The target is a flagellar FlbD family protein from Actinomycetota, or possibly one domain of it: MIMLTRLSGQAFALNSDLIERAEATPDTVVTLVDGTKHVVSESVAEVAQRVKSFRASVLALATDFEADQGGVPSLRLLPSDPAGN

The starting binder is an antibody Fv: VH: DVQLQESGPSLVKPSQTLSLTCSVTGDSITNDIWSWIRKFPGNRLEYMGYVFDEESKYYNPSLKSRISITRDTSKNQYYLDLNSVTTEDTATYYCANHMFTYWGQGTLVTVSA VL: DIVLTQSPATLSVTPGNSVSLSCRASQSVEESLHWYQQKSHESPRLLIKYADERASGIPSRFSGSGSGTDFTLSINSVETEDFGMYFCQQSQSRALTFGGGTKLEIK

Predicted starting complex, target first:
């Protein structure tokens, strides 16, 4: 989930894996894979950065080296990775 | 097969409120952002604003507090209200989606005493 | 507001010839410049989006080019159905603005 902001200032969470595209016209319109749209106050660049940052944080948690992944590195990582659980 | 149709009065007196309706068929208005555009005599186009929902609206500053754009999801319609009109508001008014891939046919509104 | 200046205001052309229409922005709009055709008594029709992308169903004789402040709509081998008004529109900055238009007419 990434946090985005409506033009009113209200925050909301969006599943970034559902984003098909983001376009500025000039307000940023995020179009989901099912065609639904959201108007957000963040720029296209900010949306892209938040998606990148989210994916980087998920990877960092999966590669927590202090826990030493114990020879079973991917099994628990992959089945629950989208939820971070 | 998205279709847009403007409706409302063709004549409005100065100082009154111009009220127009855009009826949308072929899709739910909750699935897009909806705009009003007007074309003055002499072919000058002006973007008036858009509505998505109560928290996502935009109005052109040139219209200041005179303009209101609202929607009614149960009727699949959205509306333009322009207060305190003058003869300079005489124009053809179009509804359109935000990407301007769908347009209504336009409705001429004359502001005259 | 970003002012879009279209030139020429009127362009007379014999069918079969090619033409170029100009749109100049008062400040950079990057690639967020779109072109529309409007014939008499019709709604505008999207031709080109984002400077150079033809909209769905638009004939290949229409093409767009440019970025920043200078943009061109080119019509290769003008056909009789191409006569009418042409507008540019920017979506880089609020408020969205349109150019004053170029009338394409038969010579």
């Amino acid at each position: 989930m990434i946090m985005l902001t409506r033009l009113s200032g209200q925050a909301f969470a969006l599943n970034s894996d559902l984003i098909e595209r983001a376009e500025a016209t000039p307000d940023t319109v995020v179009t989901l894979v099912d065609g639904t749209k959201h108007v957000v106050s963040e720029s296209v660049a900010e949306v892209a950065q938040r998606v990148k940052s989210f994916r980087a944080s998920v990877l960092a948690l999966a590669t927590d080296f202090e826990a030493d992944q114990g020879g079973v590195p991917s099994l628990r990582l992959l089945p629950s990775d989208p939820a971070g659980n | 097969d998205v279709q847009l149709q403007e409706s409302g009065p063709s004549l409005v007196k100065p100082s009154q409120t111009l009220s127009l309706t855009c009826s949308v068929t072929g899709d739910s208005i909750t699935n897009d952002i909806w705009s009003w555009i007007r074309k003055f005599p002499g072919n000058r186009l002006e973007y008036m604003g858009y509505v998505f929902d109560e928290e996502s609206k935009y109005y052109n500053p040139s219209l200041k507090s005179r303009i209101s754009i609202t929607r009614d999801t149960s009727k699949n319609q959205y509306y333009l209200d322009l207060n305190s009109v003058t003869t300079e508001d005489t124009a053809t008014y179009y509804c359109a989606n935000h990407m301007f891939t769908y347009w209504g046919q336009g409705t001429l509104v004359t502001v005259s005493a | 507001d970003i002012v879009l200046t279209q030139s020429p205001a009127t362009l007379s052309v014999t069918p079969g010839n090619s033409v170029s229409l100009s749109c100049r922005a008062s400040q950079s709009v990057e690639e967020s410049l779109h072109w529309y055709q409007q014939k008499s008594h019709e709604s505008p029709r999207l031709l080109i989006k984002y400077a150079d992308e033809r909209a769905s169903g638009i004939p290949s004789r229409f093409s767009g080019s440019g970025s920043g402040t200078d943009f061109t709509l080119s019509i290769n081998s003008v056909e009789t159905e191409d006569f009418g008004m042409y507008f540019c529109q920017q979506s880089q900055s609020r408020a969205l603005t349109f150019g004053g238009g170029t009338k394409l007419e038969i010579k």

The site on the target combines strand residues R6, E23, A24, V29 and G35 to V39 with loop residues L7, S8, T25 to D27 and D34. Binder residues are marked heavy or light and numbered sequentially along each chain; unmarked residues are the target's. All structures and binding effects here are computed, not measured. The starting Fv is the first running best.

## Design 1

Problem: What do heavy Y50M and E55Q do together with light Y50T and S91V?

Solution: Predicted binding is about unchanged, so the running best stays. Heavy M50 lacks the tyrosine's hydrogen bond to D27. Heavy Q55 loses a side-chain hydrogen bond to S8 but adds a backbone one to L7. Light T50 loses faint contact with the target, and light V91 only grazes T25. New packing of light R94 against D27 may help offset the losses.

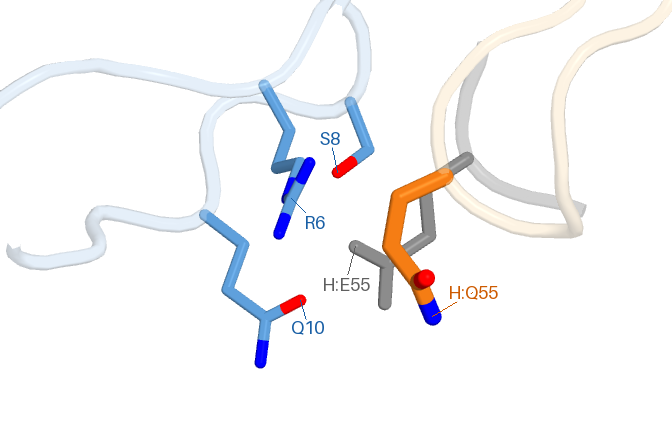
Heavy E55Q near R6, S8 and Q10, with the old side chain gray, the new one orange and target residues blue. In every panel, a dashed line is a polar contact in that particular model; the text goes by what most predictions agree on, which may be fewer bonds.

## Design 2

Problem: How does the binder respond to heavy D32E, F52N and S56D?

Solution: It scores below the running best, and no reliable pose emerges. In the starting Fv, heavy D32 and F52 rest against K37, and heavy F52 and S56 against V39. More polar side chains may suit the greasy valine poorly.

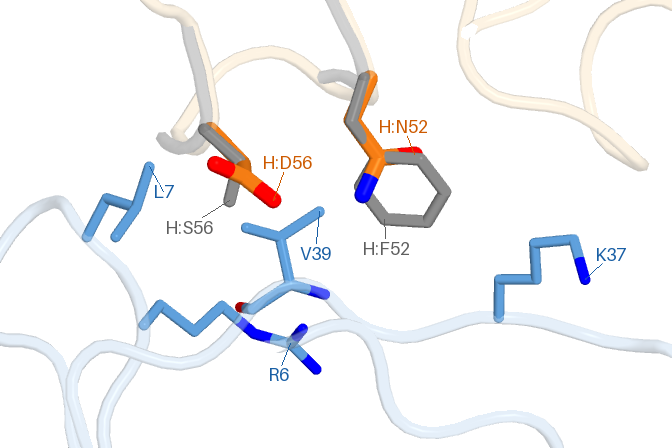
Heavy S56D and F52N overlaid on the earlier pose, with R6, L7, K37 and V39.

## Design 3

Problem: What follows from heavy N31D, I33K and Y50W?

Solution: The set is predicted to destabilize the complex, leaving the pose uncertain. Heavy I33 normally nestles against V29, K37 and V39, so lysine would bring a positive charge to a largely nonpolar patch beside another lysine. That is a plausible cause, though heavy W50 also alters a partner of D27.

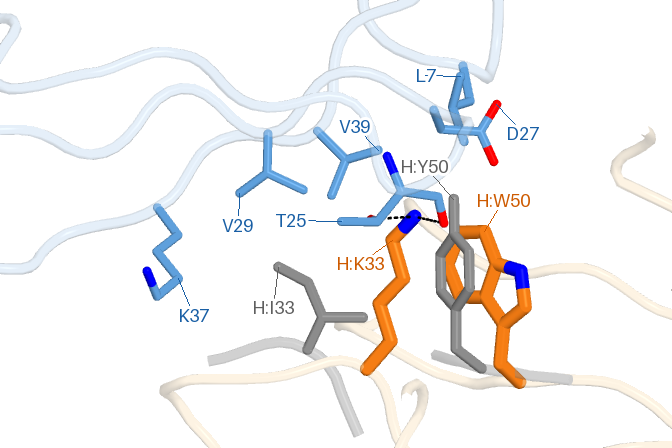
Heavy I33K and Y50W with L7, T25, D27, V29, K37 and V39.

## Design 4

Problem: How do heavy N31Y, S56W and H98L fare with light S91T?

Solution: The modelled interaction gets weaker, and the binder cannot be placed reliably. Leucine cannot reproduce the hydrogen bonds from heavy H98 to the side chain and backbone of T25. Tryptophan might also crowd V39, which heavy S56 touches.

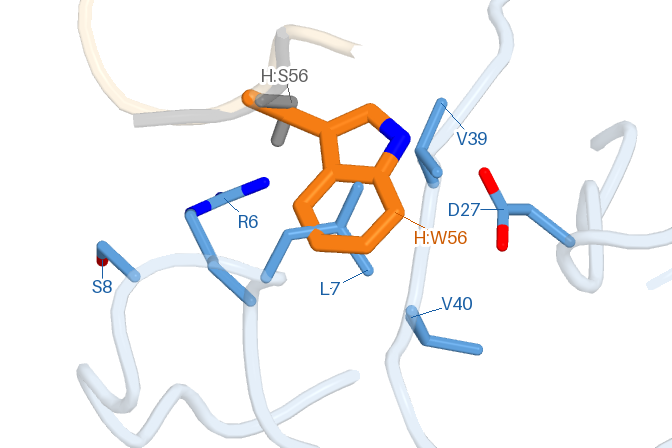
Heavy S56W overlaid on the earlier pose, with R6, L7, S8, D27, V39 and V40.

## Design 5

Problem: What happens with heavy D32K and S56K plus light S93A and R94I?

Solution: This design is inferior by the score and has no dependable pose. Heavy K32 would face the like charge of K37, and light I94 cannot form the arginine's salt bridge with D27. Either could contribute.

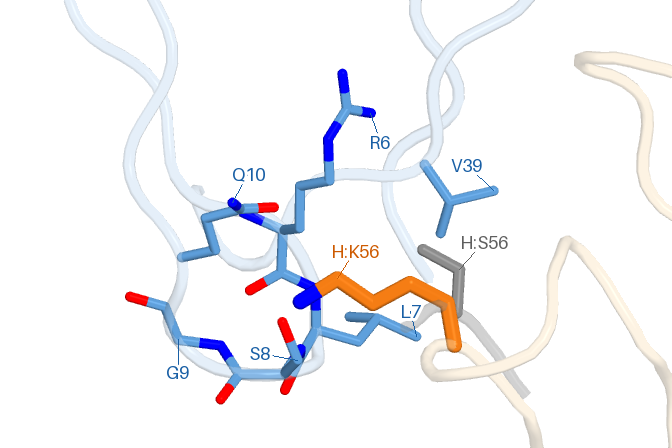
Heavy S56K overlaid on the earlier pose, with R6, L7, S8, G9, Q10 and V39.

## Design 6

Problem: What does light R94W do alone?

Solution: It is predicted to stabilize the complex and becomes the running best. The salt bridge to D27 gives way to a hydrogen bond, and the tryptophan lies against both P26 and D27. Its broad ring probably suits the proline while its NH can still serve the aspartate. Elsewhere, heavy N31 gains a backbone hydrogen bond with K37, while heavy E55 loses its packing on R6 and its backbone bond with S8.

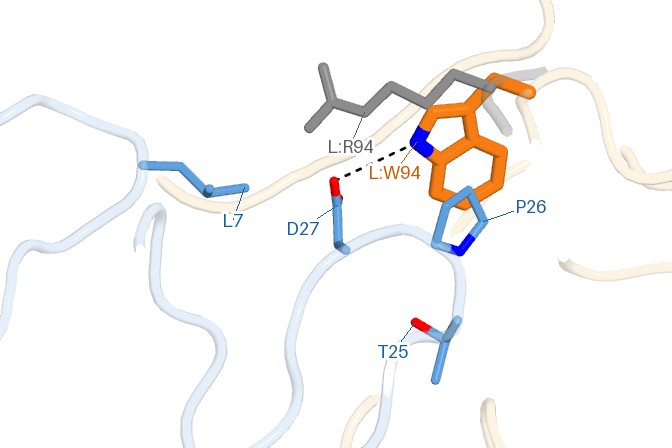
Light R94W with L7, T25, P26 and D27.

## Design 7

Problem: What comes of heavy M99P with light S93G and the reversal W94R?

Solution: The design scores level with the running best and is not carried forward. Light R94 restores the salt bridge to D27 and also covers P26, so arginine appears workable in this company. Heavy P99 keeps the methionine's contact with T25 but not V29, and light G93 brushes P26 as the serine does.

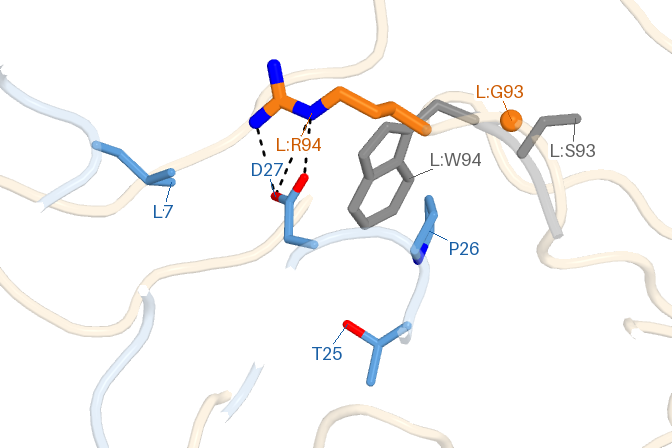
Light W94R and S93G with L7, T25, P26 and D27.

## Design 8

Problem: How does heavy M99P fare alongside heavy T101D and light S91A?

Solution: Predicted binding is stronger, making this the running best. Heavy P99 and light A91 both preserve packing against T25. Position 101 of the heavy chain, previously out of contact, now brings an acid just within reach of K37. That lysine also gains a salt bridge from heavy D32 and a hydrogen bond from the heavy H98 backbone. Better pairing around K37 may explain the gain, but no replacement is isolated.

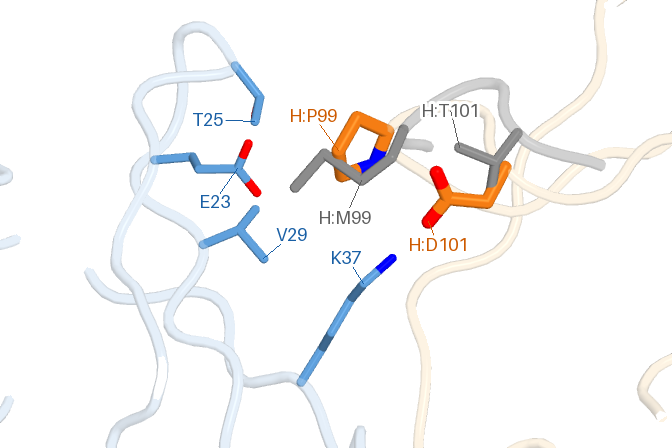
Heavy M99P and T101D with E23, T25, V29 and K37.

## Design 9

Problem: What is the effect of heavy D32K, Y50F and S56R with light L96I?

Solution: The design falls far below the running best in score, with no trustworthy pose. Heavy K32 turns the salt-bridge partner of K37 into a like charge, and heavy F50 lacks the hydroxyl that bonds to D27. Heavy R56 also adds bulk and charge where the serine meets L7.

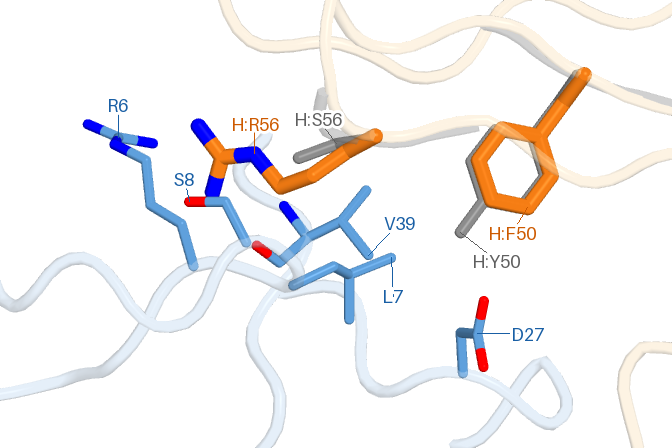
Heavy Y50F and S56R overlaid on the earlier pose, with R6, L7, S8, D27 and V39.

## Design 10

Problem: What does light L96I do by itself?

Solution: Predicted binding is far weaker, and the pose is again unresolved. Light L96 only skims T25 and P26, so the contacts do not explain so large an effect. This replacement alone could account for the drop in design 9.

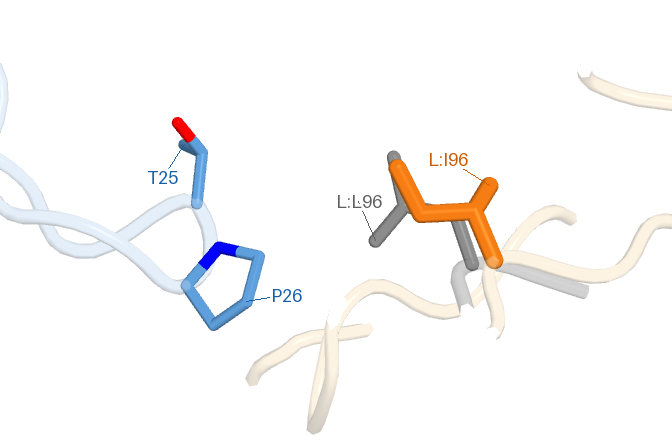
Light L96I with T25 and P26.

## Design 11

Problem: Where do heavy N31R and S56T, with light Q92K and S93E, leave the binder?

Solution: It is superior by the score and takes over as the running best. Where the asparagine leans on T36, heavy R31 hydrogen-bonds to it, and also reaches D34 with a salt bridge and a bond to its backbone. The backbone pairing with K37 persists. Heavy T56 adds contact with V39 to that with L7, although heavy E55 loses its hydrogen bond to S8. Light K92 and E93 remain marginal at P26, so the heavy replacements are the likelier contributors.

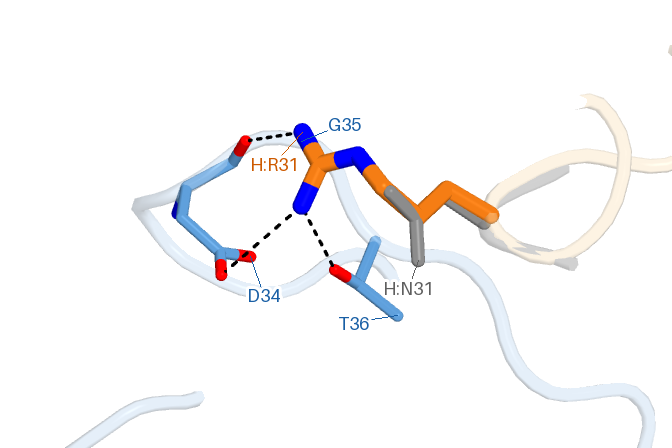
Heavy N31R with D34, G35 and T36.

## Design 12

Problem: What happens when heavy F52N is the only replacement?

Solution: The modelled interaction gets much weaker. The phenylalanine spreads across K37, H38 and V39, whereas asparagine scarcely reaches V39. Heavy R31 loses its bond to T36, heavy T56 leaves V39, and light Y50 loses a bond to E23. The ring appears both to cover this strand and to keep other contacts seated.

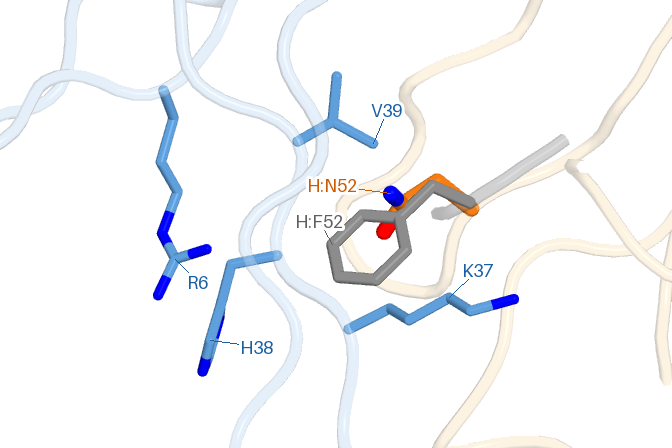
Heavy F52N with R6, K37, H38 and V39.

## Design 13

Problem: How do heavy R31Y, D32N and P99V compare with the running best?

Solution: They are predicted to destabilize the complex. Heavy Y31 keeps the backbone bond with K37 but merely rests on T36 and abandons D34. Neutral heavy N32 gives up the salt bridge to K37. Heavy V99 still meets T25, so the lost charge pairs are the more likely cause.

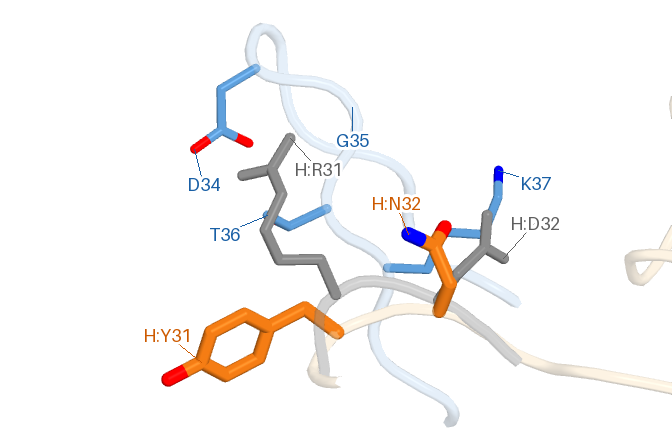
Heavy R31Y and D32N with D34, G35, T36 and K37.

## Design 14

Problem: What results from heavy D32K and F52Y with light Y50F and W94L?

Solution: The design is far inferior by the score, and its placement is uncertain. Heavy K32 again opposes K37, while light F50 and L94 lack the groups that hydrogen-bond to E23 and D27. The effect of the added hydroxyl on heavy Y52 cannot be separated from these.

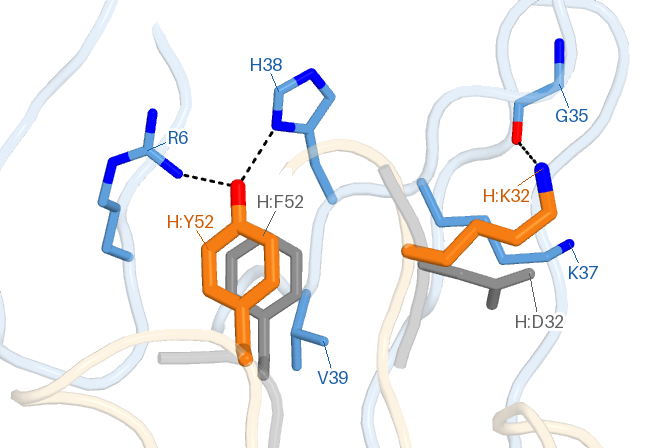
Heavy F52Y and D32K with R6, G35, K37, H38 and V39.

## Design 15

Problem: What does heavy Y50K do on its own?

Solution: Predicted binding is weaker. Lysine forms a salt bridge with D27, replacing the tyrosine's hydrogen bond and packing. Some contacts appear elsewhere, but heavy F52 slips off H38 and light Y50 loses its bond to E23. A charge pair here apparently does not repay those losses.

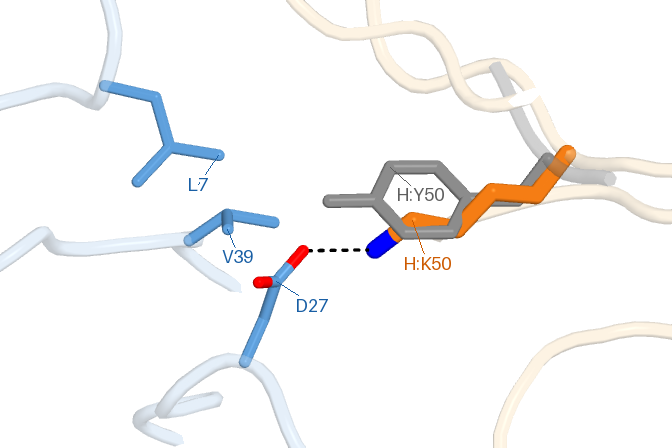
Heavy Y50K with L7, D27 and V39.

## Design 16

Problem: What happens when light L96I comes with light E31S and A95P?

Solution: The design scores above the running best and replaces it. Light I96 settles against P26, which the leucine only skims, while light positions 31 and 95 make no lasting target contact before or after. The neighbouring proline may shape the loop to accommodate isoleucine. However, light E31S and the replacements from design 11 also distinguish this design from design 10.

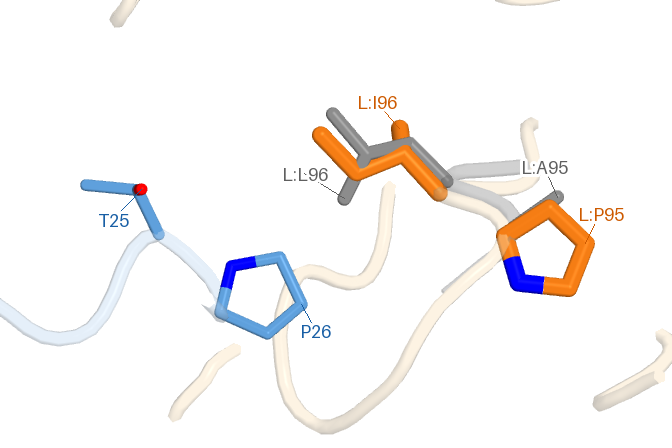
Light L96I and A95P with T25 and P26.

## What the target wants

Design 16 is the overall best. It carries the replacements from designs 6, 8, 11 and 16 and scores far above the start, with a confidently predicted interface: VH: DVQLQESGPSLVKPSQTLSLTCSVTGDSITRDIWSWIRKFPGNRLEYMGYVFDEETKYYNPSLKSRISITRDTSKNQYYLDLNSVTTEDTATYYCANHPFDYWGQGTLVTVSA VL: DIVLTQSPATLSVTPGNSVSLSCRASQSVESSLHWYQQKSHESPRLLIKYADERASGIPSRFSGSGSGTDFTLSINSVETEDFGMYFCQQAKEWPITFGGGTKLEIK

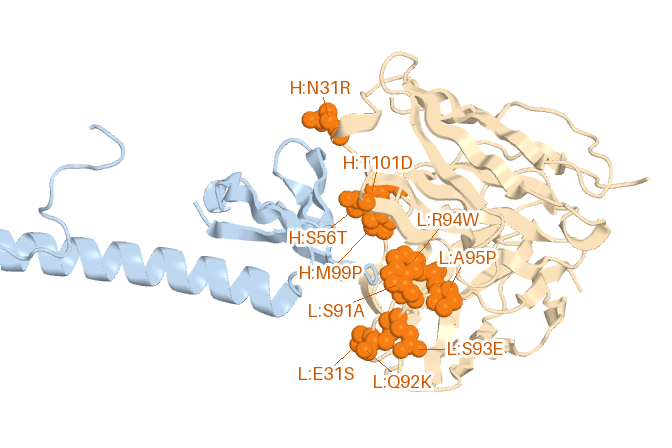
The final complex, with the target pale blue, the binder pale orange and side chains that differ from the start as orange spheres.

Along D34 to V39, the predictions favor complementary charges beside a nonpolar patch. Heavy R31 pairs with D34 and heavy D32 with K37, while heavy I33, the ring of heavy F52 and the small heavy T56 gather around V39.

From T25 to D27, they favor close packing with hydrogen bonds. Heavy H98 bonds to T25, with compact heavy P99 and light A91 alongside. Light W94 covers P26 and joins heavy Y50 in bonding to D27, and light Y50 bonds to nearby E23.

The predictions most clearly disfavor asparagine at heavy 52 and lysine at heavy 50. Lysine at heavy 32 or 33 and large side chains at heavy 56 also look risky, though they appear only in combinations. Light I96 is favored only in its final setting, which includes light P95.